# Fitting a Minibinder to TraF

The starting design is a 67-residue minibinder that rests its second and third helices against strands, loops and nearby helices of TraF, a conjugal transfer protein from Enterobacteriaceae.

Target sequence: PPTGAASSPSKEEKVDLNSKWLKENMPRLLTQAMDNPTAENLSRYYTAQRLMLDISTRFSDKSKDYFLKNPMMSEKRRQPVEKVALDAHRTVVEKNQQTVMKDIFTKSGLFFFFQSTCQFCHEESQIVQFMQNYYSVDILPISMDGRPLHNGLFQDFNIPNAQIIDQFKIREVPTIFLVSKDGTSAQRISEGMISADELKNTIILAAKGMNLIDDAS

Starting design: MLSEEEARKIALSAIEELEEEGVIKSEEDRELALRIFRRNLNFFRGKDEEEFIKRFAWRVSFSINMR

A model of the two together, with the target as the first chain:
């Protein structure tokens, strides 16, 4: 199993130590450790606990990528929270986030799909403008109804042709895509209103999936 | 920061290059490029000339492909 392919240390799942085995055996391992706390019983329990955390982290990361590619399946944000396992890694990512974002945006831009009467588009356009100003990202605004936003932002919009609508499968607005500047790849970043912080995190995940940056970032 | 006249000269030069490269192929394409310039003047004026040209060309090229 490739141990260096993921951003966190993980053991590839085996029949004996997968999530099913852990669910079935975790109570027993805990009981044994509580009733007879030898170094061996404690080690067995805490090793299993670490493995469960690693599996949960991998599931969470893959689920985020899945929902980026399948936004219709994203009805809520019930991503598992693995606070302790992610603390040190998150600190490093946060310190480097601005540098990573600027690097991503040398190679890519954002398509921002909206409609003139859409209240959430009005609010999201302010976040997209903030991104434009803070990161100097190139924004291609696209009006699905051919009319401008009423707040005066992105008056230089484009009207998509039928091929673009079919290719990007726009079903609701606002929708944001990360698009490589060479035009070879695009990844849906959001469908519906998204906060600035979540937009940034989602762009980093998408950029990794598009090979614009290394997975270790 | 570039004056509006300086920025316009740079944009017209970039449009001429895009015409020579075959990206801008019609009067309608040229009018689209000029509209993009006018509506993004402040964003482009905040860049040095080389970055201005790169960002303007990217924006024009993708906008033409939209139509």
């Amino acid at each position: 199993p490739p141990t260096g392919a993921a951003s966190s240390p993980s053991k590839e799942e085996k029949v004996d130590l997968n999530s099913k085995w852990l669910k079935e055996n975790m109570p027993r391992l805990l009981t044994q450790a509580m009733d007879n706390p030898t170094a061996e019983n404690l080690s067995r329990y805490y090793t299993a606990q670490r493995l469960m955390l690693d599996i949960s982290t991998r599931f969470s990361d893959k689920s985020k990528d899945y929902f980026l590619k399948n936004p219709m399946m994203s009805e809520k944000r019930r991503q598992p929270v693995e606070k302790v396992a992610l603390d040190a890694h998150r600190t490093v990512v946060e310190k480097n986030q601005q540098t990573v974002m600027k690097d991503i945006f040398t190679k890519s831009g954002l398509f921002f799909f909206f409609q003139s009467t859409c209240q959430f588009c009005h609010e999201e356009s302010q976040i997209v403008q903030f991104m434009q100003n803070y990161y100097s990202v190139d924004i291609l605004p696209i009006s699905m109804d051919g009319r401008p936003l009423h707040n005066g932002l992105f008056q230089d919009f484009n009207i998509p042709n039928a091929q673009i609508i079919d290719q990007f499968k726009i079903r609701e607005v606002p929708t944001i895509f990360l698009v490589s500047k060479d035009g070879t790849s695009a990844q849906r970043i959001s469908e519906g209103m998204i906060s600035a912080d979540e937009l940034k995190n989602t762009i980093i995940l998408a950029a990794k999936g598009m090979n614009l940056i290394d997975d270790a970032s | 920061m570039l004056s509006e006249e300086e920025a316009r000269k740079i944009a017209l030069s970039a449009i001429e290059e895009l015409e020579e490269e075959g990206v801008i192929k019609s009067e309608e394409d040229r009018e689209l490029a000029l509209r993009i310039f006018r509506r993004n003047l402040n964003f482009f004026r905040g860049k040095d000339e080389e970055e201005f040209i790169k960002r303007f060309a990217w924006r024009v090229s993708f906008s033409i492909n939209m139509r």

All structures and binding outcomes here come from computation rather than measurement. Residues numbered above 100 belong to the target, and the others named belong to the binder. Each variant is compared with the parent sequence, the best design so far, which only an improved variant replaces.

## W58E and R59Y

Problem: Trp58 lies against target Gly109, Phe111, Asp138 and Lys181. Arg59 forms a salt bridge with Asp156 and hydrogen-bonds to the target backbone. What is expected of W58E with R59Y?

Solution: Binding is likely impaired, and no reliable pose emerges. Glutamate may repel Asp138, while tyrosine cannot keep the salt bridge.

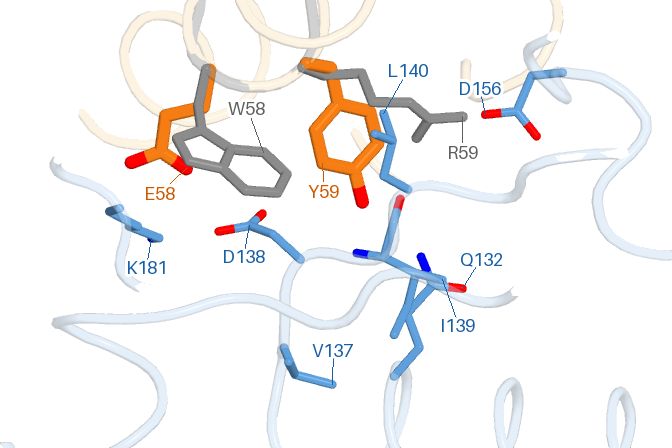
W58E and R59Y overlaid on the parent pose near target Asp138 and Asp156, with old side chains gray, new ones orange and target residues blue. The close-ups each come from a single predicted structure, whose polar contacts are dashed; a bond that most other predictions lack is treated as absent in the text.

## F43W and F62V

Problem: Phe43 in helix 2 touches target Gln132, and Phe62 in helix 3 meets Phe111 and Leu140. Do F43W and F62V improve recognition?

Solution: Yes, predicted recognition improves greatly, and both mutations carry forward. Trp43 additionally reaches Ser136 and Val137, while Val62 keeps both partners and Met66 loses Leu140. Broader aromatic contact or reduced crowding could be responsible.

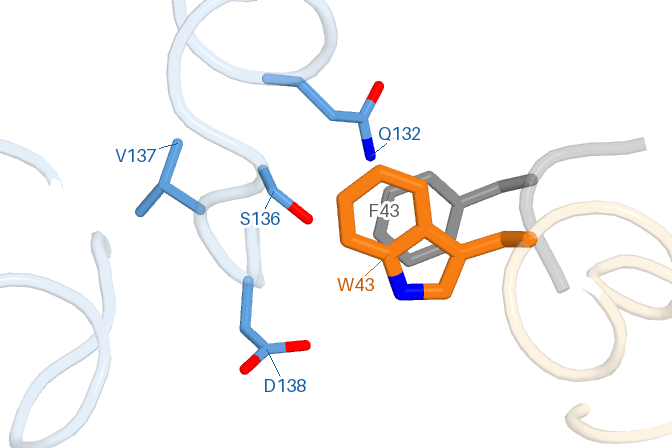
F43W beside target Gln132, Ser136 and Val137.

## R39Q and M66L

Problem: Arg39 pairs with target Asp156, and Met66 nestles among Phe111, Ile142, Pro160 and Ile164. Are R39Q and M66L bad news for binding?

Solution: Yes, predicted binding suffers badly, leaving the placement uncertain. Branched leucine may fit less well than flexible methionine, though its effect cannot be separated from glutamine's.

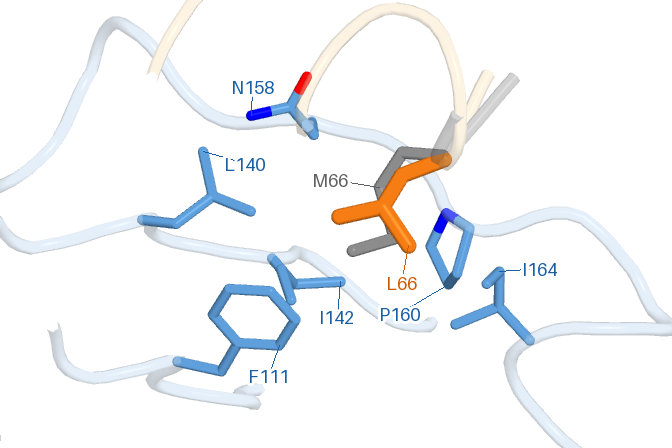
M66L overlaid on the parent pose near target Phe111, Ile142 and Ile164.

## I36R and W58Y

Problem: Ile36 in helix 2 grazes target Asp156, while Trp58 covers the strand residues Gly109 and Phe111. How does I36R with W58Y compare in affinity?

Solution: It is predicted to fall far short of the parent sequence, with no dependable pose. Tyrosine may cover too little surface, or arginine may suit position 36 poorly.

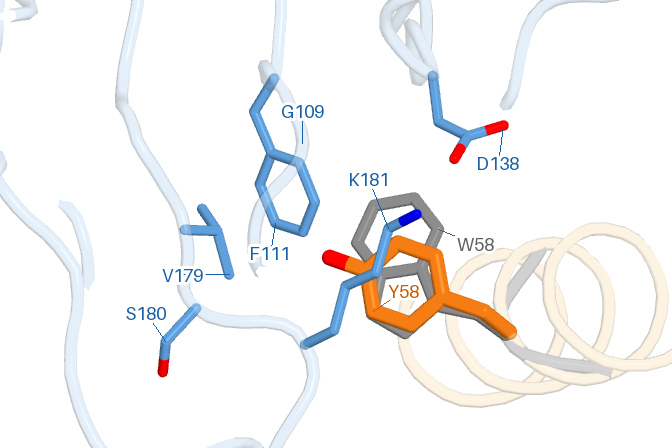
W58Y overlaid on the parent pose near target Gly109 and Phe111.

## I36Y and W58D

Problem: Ile36 skims target Asp156, and Trp58's neighbours include Asp138. State how I36Y with W58D alters the interaction.

Solution: The modelled interaction is greatly diminished and has no clear geometry. Aspartate plausibly sacrifices ring contact while bringing like charges together.

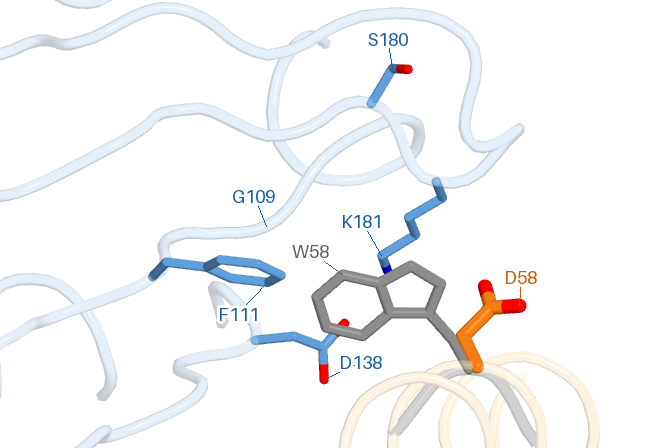
W58D overlaid on the parent pose near target Asp138 and Lys181.

## S63A and R67Q

Problem: Ser63 hydrogen-bonds to target Asn158, and the terminal Arg67 bonds to Asn161 through its own backbone. Report the expected outcome of S63A with R67Q.

Solution: Binding is likely much impaired, with no trustworthy placement. Losing the serine hydroxyl is a reasonable suspect, since glutamine could still make a backbone bond.

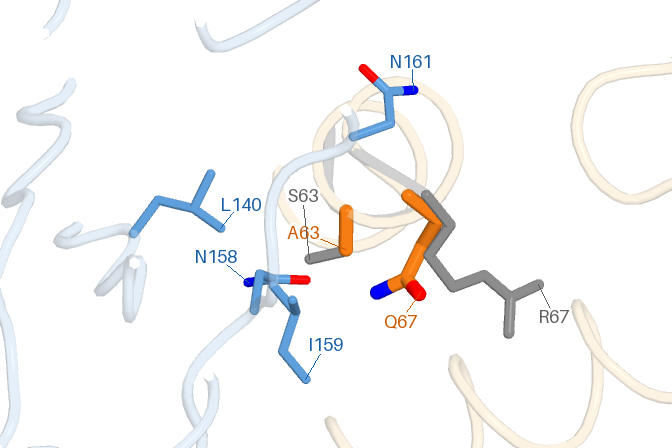
S63A and R67Q overlaid on the parent pose near target Asn158 and Asn161.

## W43L and S63T

Problem: Trp43 spans target Gln132, Ser136 and Val137, while Ser63 bonds to Asn158. Do W43L and S63T improve recognition?

Solution: No, predicted recognition worsens sharply, and the pose is unresolved. Leucine lacks a broad flat face, and threonine's extra methyl may crowd the hydrogen bond.

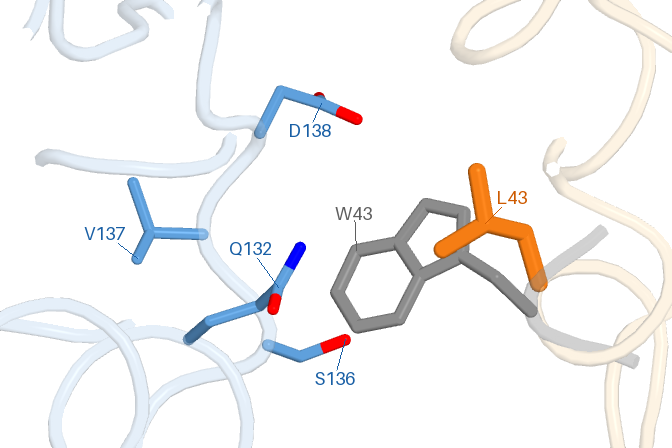
W43L overlaid on the parent pose near target Gln132 and Val137.

## R39K and R55M

Problem: Arg39 pairs with target Asp156. Arg55 in helix 3 pairs with Asp138 and bonds to the Ser136 backbone, close to positive Lys181. Do R39K and R55M hurt?

Solution: Yes, computed binding suffers heavily, without a convincing pose. Methionine cannot reproduce Arg55's polar bonds, which probably outweighs any relief from repulsion.

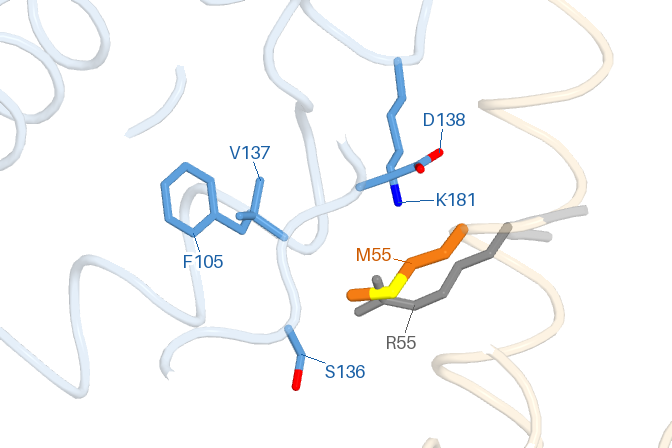
R55M near target Ser136, Asp138 and Lys181.

## W43F and K47F

Problem: Trp43 covers target Gln132, Ser136 and Val137, and the loop residue Lys47 hydrogen-bonds to Ser136. How does W43F with K47F compare?

Solution: It far outperforms the parent sequence in predicted affinity and replaces it. Phe43 keeps tryptophan's partners and adds Asp138, Phe47 leans on Ser136, and the Asn65 backbone bonds to Asn161. The paired rings may seat better, offsetting the loss of Arg39's salt bridge and Arg59's bond to the Asp156 backbone.

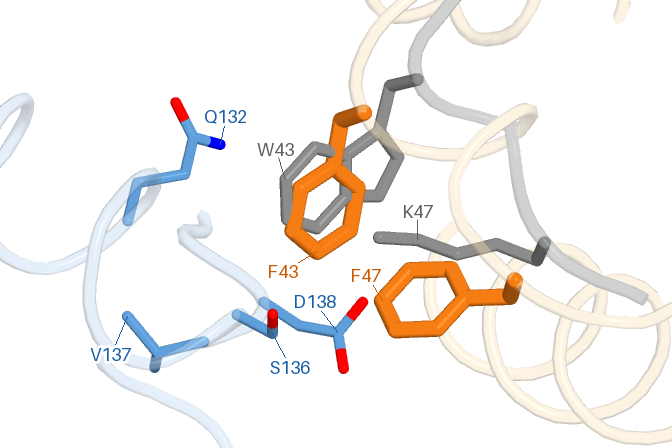
W43F and K47F beside target Gln132, Ser136 and Asp138.

## R35H and F43S

Problem: Arg35 has no lasting target contact, whereas Phe43 lies over Gln132 and the Ser136 loop. State how R35H with F43S alters the interaction.

Solution: The predicted interaction is severely diminished, with no settled arrangement. Serine is probably too small and polar to replace the ring.

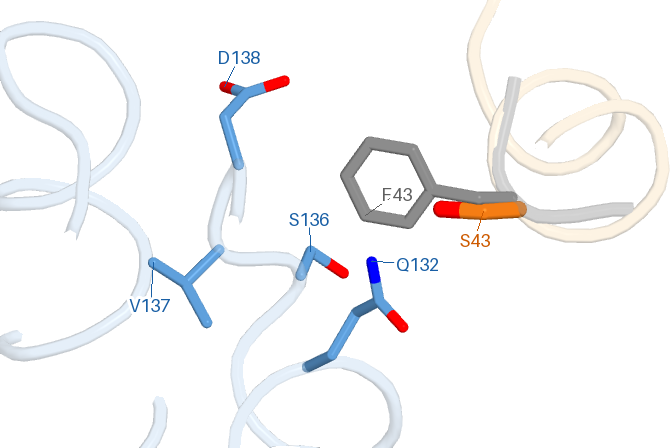
F43S overlaid on the parent pose near target Gln132 and Ser136.

## V62L and S63H

Problem: Val62 touches target Phe111 and Leu140, and Ser63 bonds to Asn158. What is expected of V62L with S63H?

Solution: Binding is likely impaired. Both positions keep their partners, and His63 also presses against Leu140 and Asn158. However, Trp58 loses Phe111, Arg59 loses Ile139 and Met66 loses Pro160, suggesting that the combined bulk shifts helix 3.

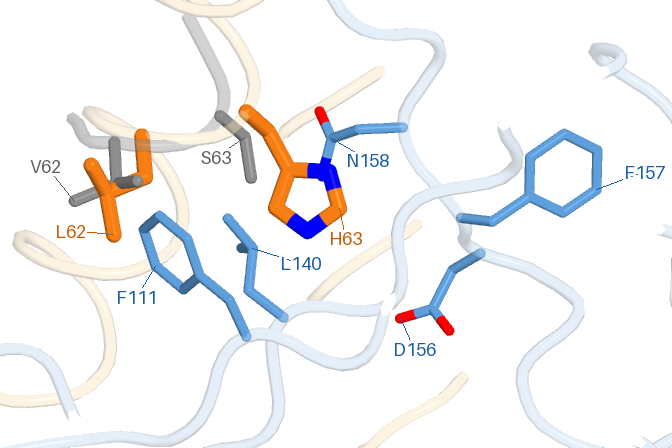
V62L and S63H beside target Phe111, Leu140 and Asn158.

## R55F and R59N

Problem: Arg55 holds target Ser136 and Asp138, while Arg59 bonds to the Ile139 backbone. Do R55F and R59N improve recognition?

Solution: No, modelled recognition worsens greatly, and the binder cannot be placed reliably. Phenylalanine offers no charge, and asparagine is probably too short to reach the strand.

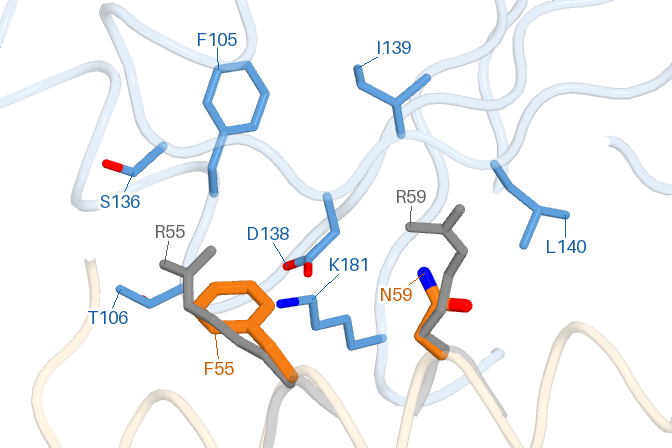
R55F and R59N overlaid on the parent pose near target Asp138 and Ile139.

## F47N and E51H

Problem: Phe47 rests against target Ser136, and Glu51 in helix 3 just brushes Thr106. Are F47N and E51H bad news?

Solution: Yes, predicted binding drops steeply, leaving the pose in doubt. Losing the loop's ring may be the cause, although His51 could contribute.

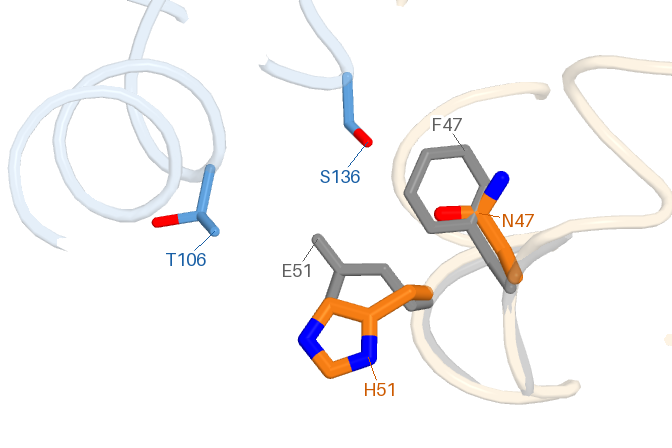
F47N and E51H overlaid on the parent pose near target Thr106 and Ser136.

## R35K and R55K

Problem: Arg35 lacks a regular partner, while Arg55 engages target Asp138 and the Ser136 backbone. How does R35K with R55K compare?

Solution: Its expected affinity falls far short, with no credible pose. Both charges survive, so arginine's reach and forked hydrogen-bonding group probably matter, most plausibly at position 55.

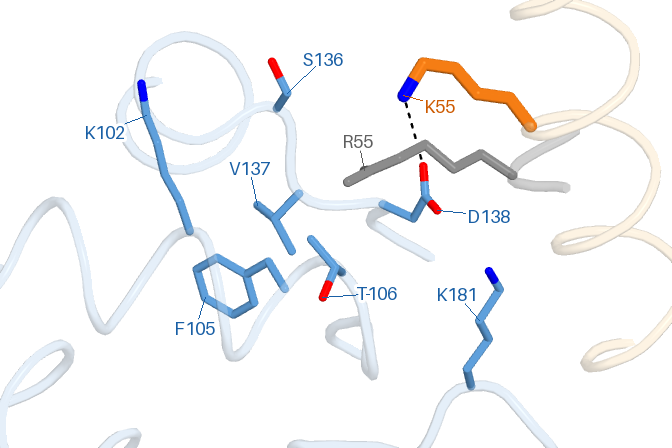
R55K near target Phe105, Ser136 and Asp138.

## R55T and W58Y

Problem: Arg55 and Trp58 both contact target Asp138 from successive turns of helix 3. State how R55T with W58Y alters the interaction.

Solution: The computed interaction is greatly diminished, and its geometry is uncertain. Removing the salt bridge while shrinking the ring likely undermines this shared patch.

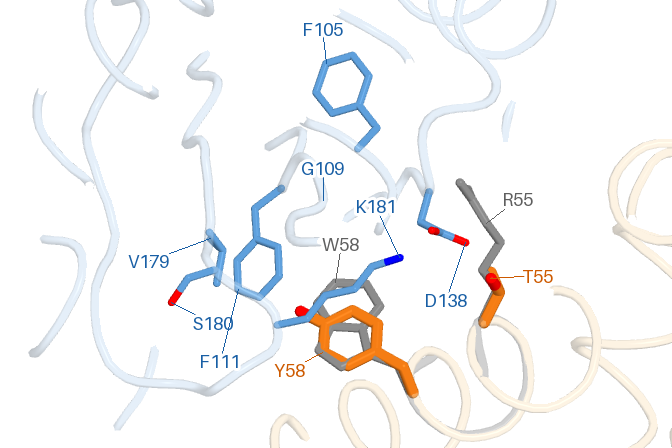
R55T and W58Y overlaid on the parent pose near target Phe111 and Asp138.

## R39L and V62L

Problem: Arg39 now touches target Asp156 without a salt bridge, and Val62 meets Phe111 and Leu140. Report the expected outcome of R39L with V62L.

Solution: Binding is likely improved, and both mutations are kept. Leu39 contacts Gln155 and Asp156, while Leu62 retains valine's partners. Arg35 gains a bond to the Gln155 backbone, and Arg59 reaches Leu140 and the Asp156 backbone. Met66 loses Phe111, and both it and Arg67 lose backbone bonds to Asn161. Since V62L also appears in a weaker variant, the accompanying mutation seems to matter.

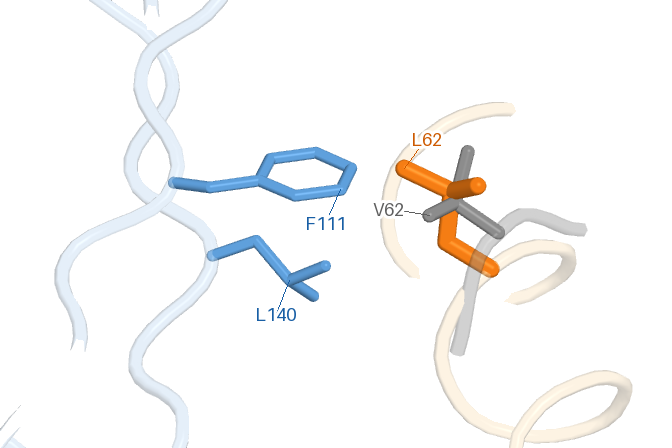
V62L beside target Phe111 and Leu140.

## What TraF wants from a binder

The best design carries R39L, K47F and F62L relative to the start, and is predicted to bind far better, with a confidently modelled interface.

Final design: MLSEEEARKIALSAIEELEEEGVIKSEEDRELALRIFRLNLNFFRGFDEEEFIKRFAWRVSLSINMR

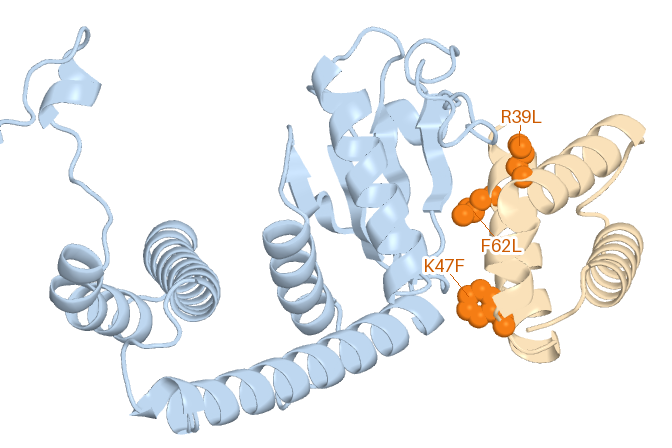
The final complex, with the target pale blue, the binder pale orange and side chains that differ from the start as orange spheres.

On helix 3, the predictions favor arginines at 55 and 59, pairing with target Asp138 and Asp156 and bonding to nearby backbone. They also favor tryptophan at 58 over Gly109, an aliphatic side chain at 62 against Phe111 and Leu140, a small serine at 63 for Asn158, and methionine at 66 near Ile142 and Ile164. Helix 2 and its following loop do best with leucine at 39, Asn40 bonding to Asp156, and phenylalanines at 43 and 47 around Ser136.

The predictions disfavor variants that replace Arg55 (even with lysine), shrink or acidify position 58, remove those aromatic rings or alter Ser63. Because the mutations come in pairs, each single-position preference remains an inference.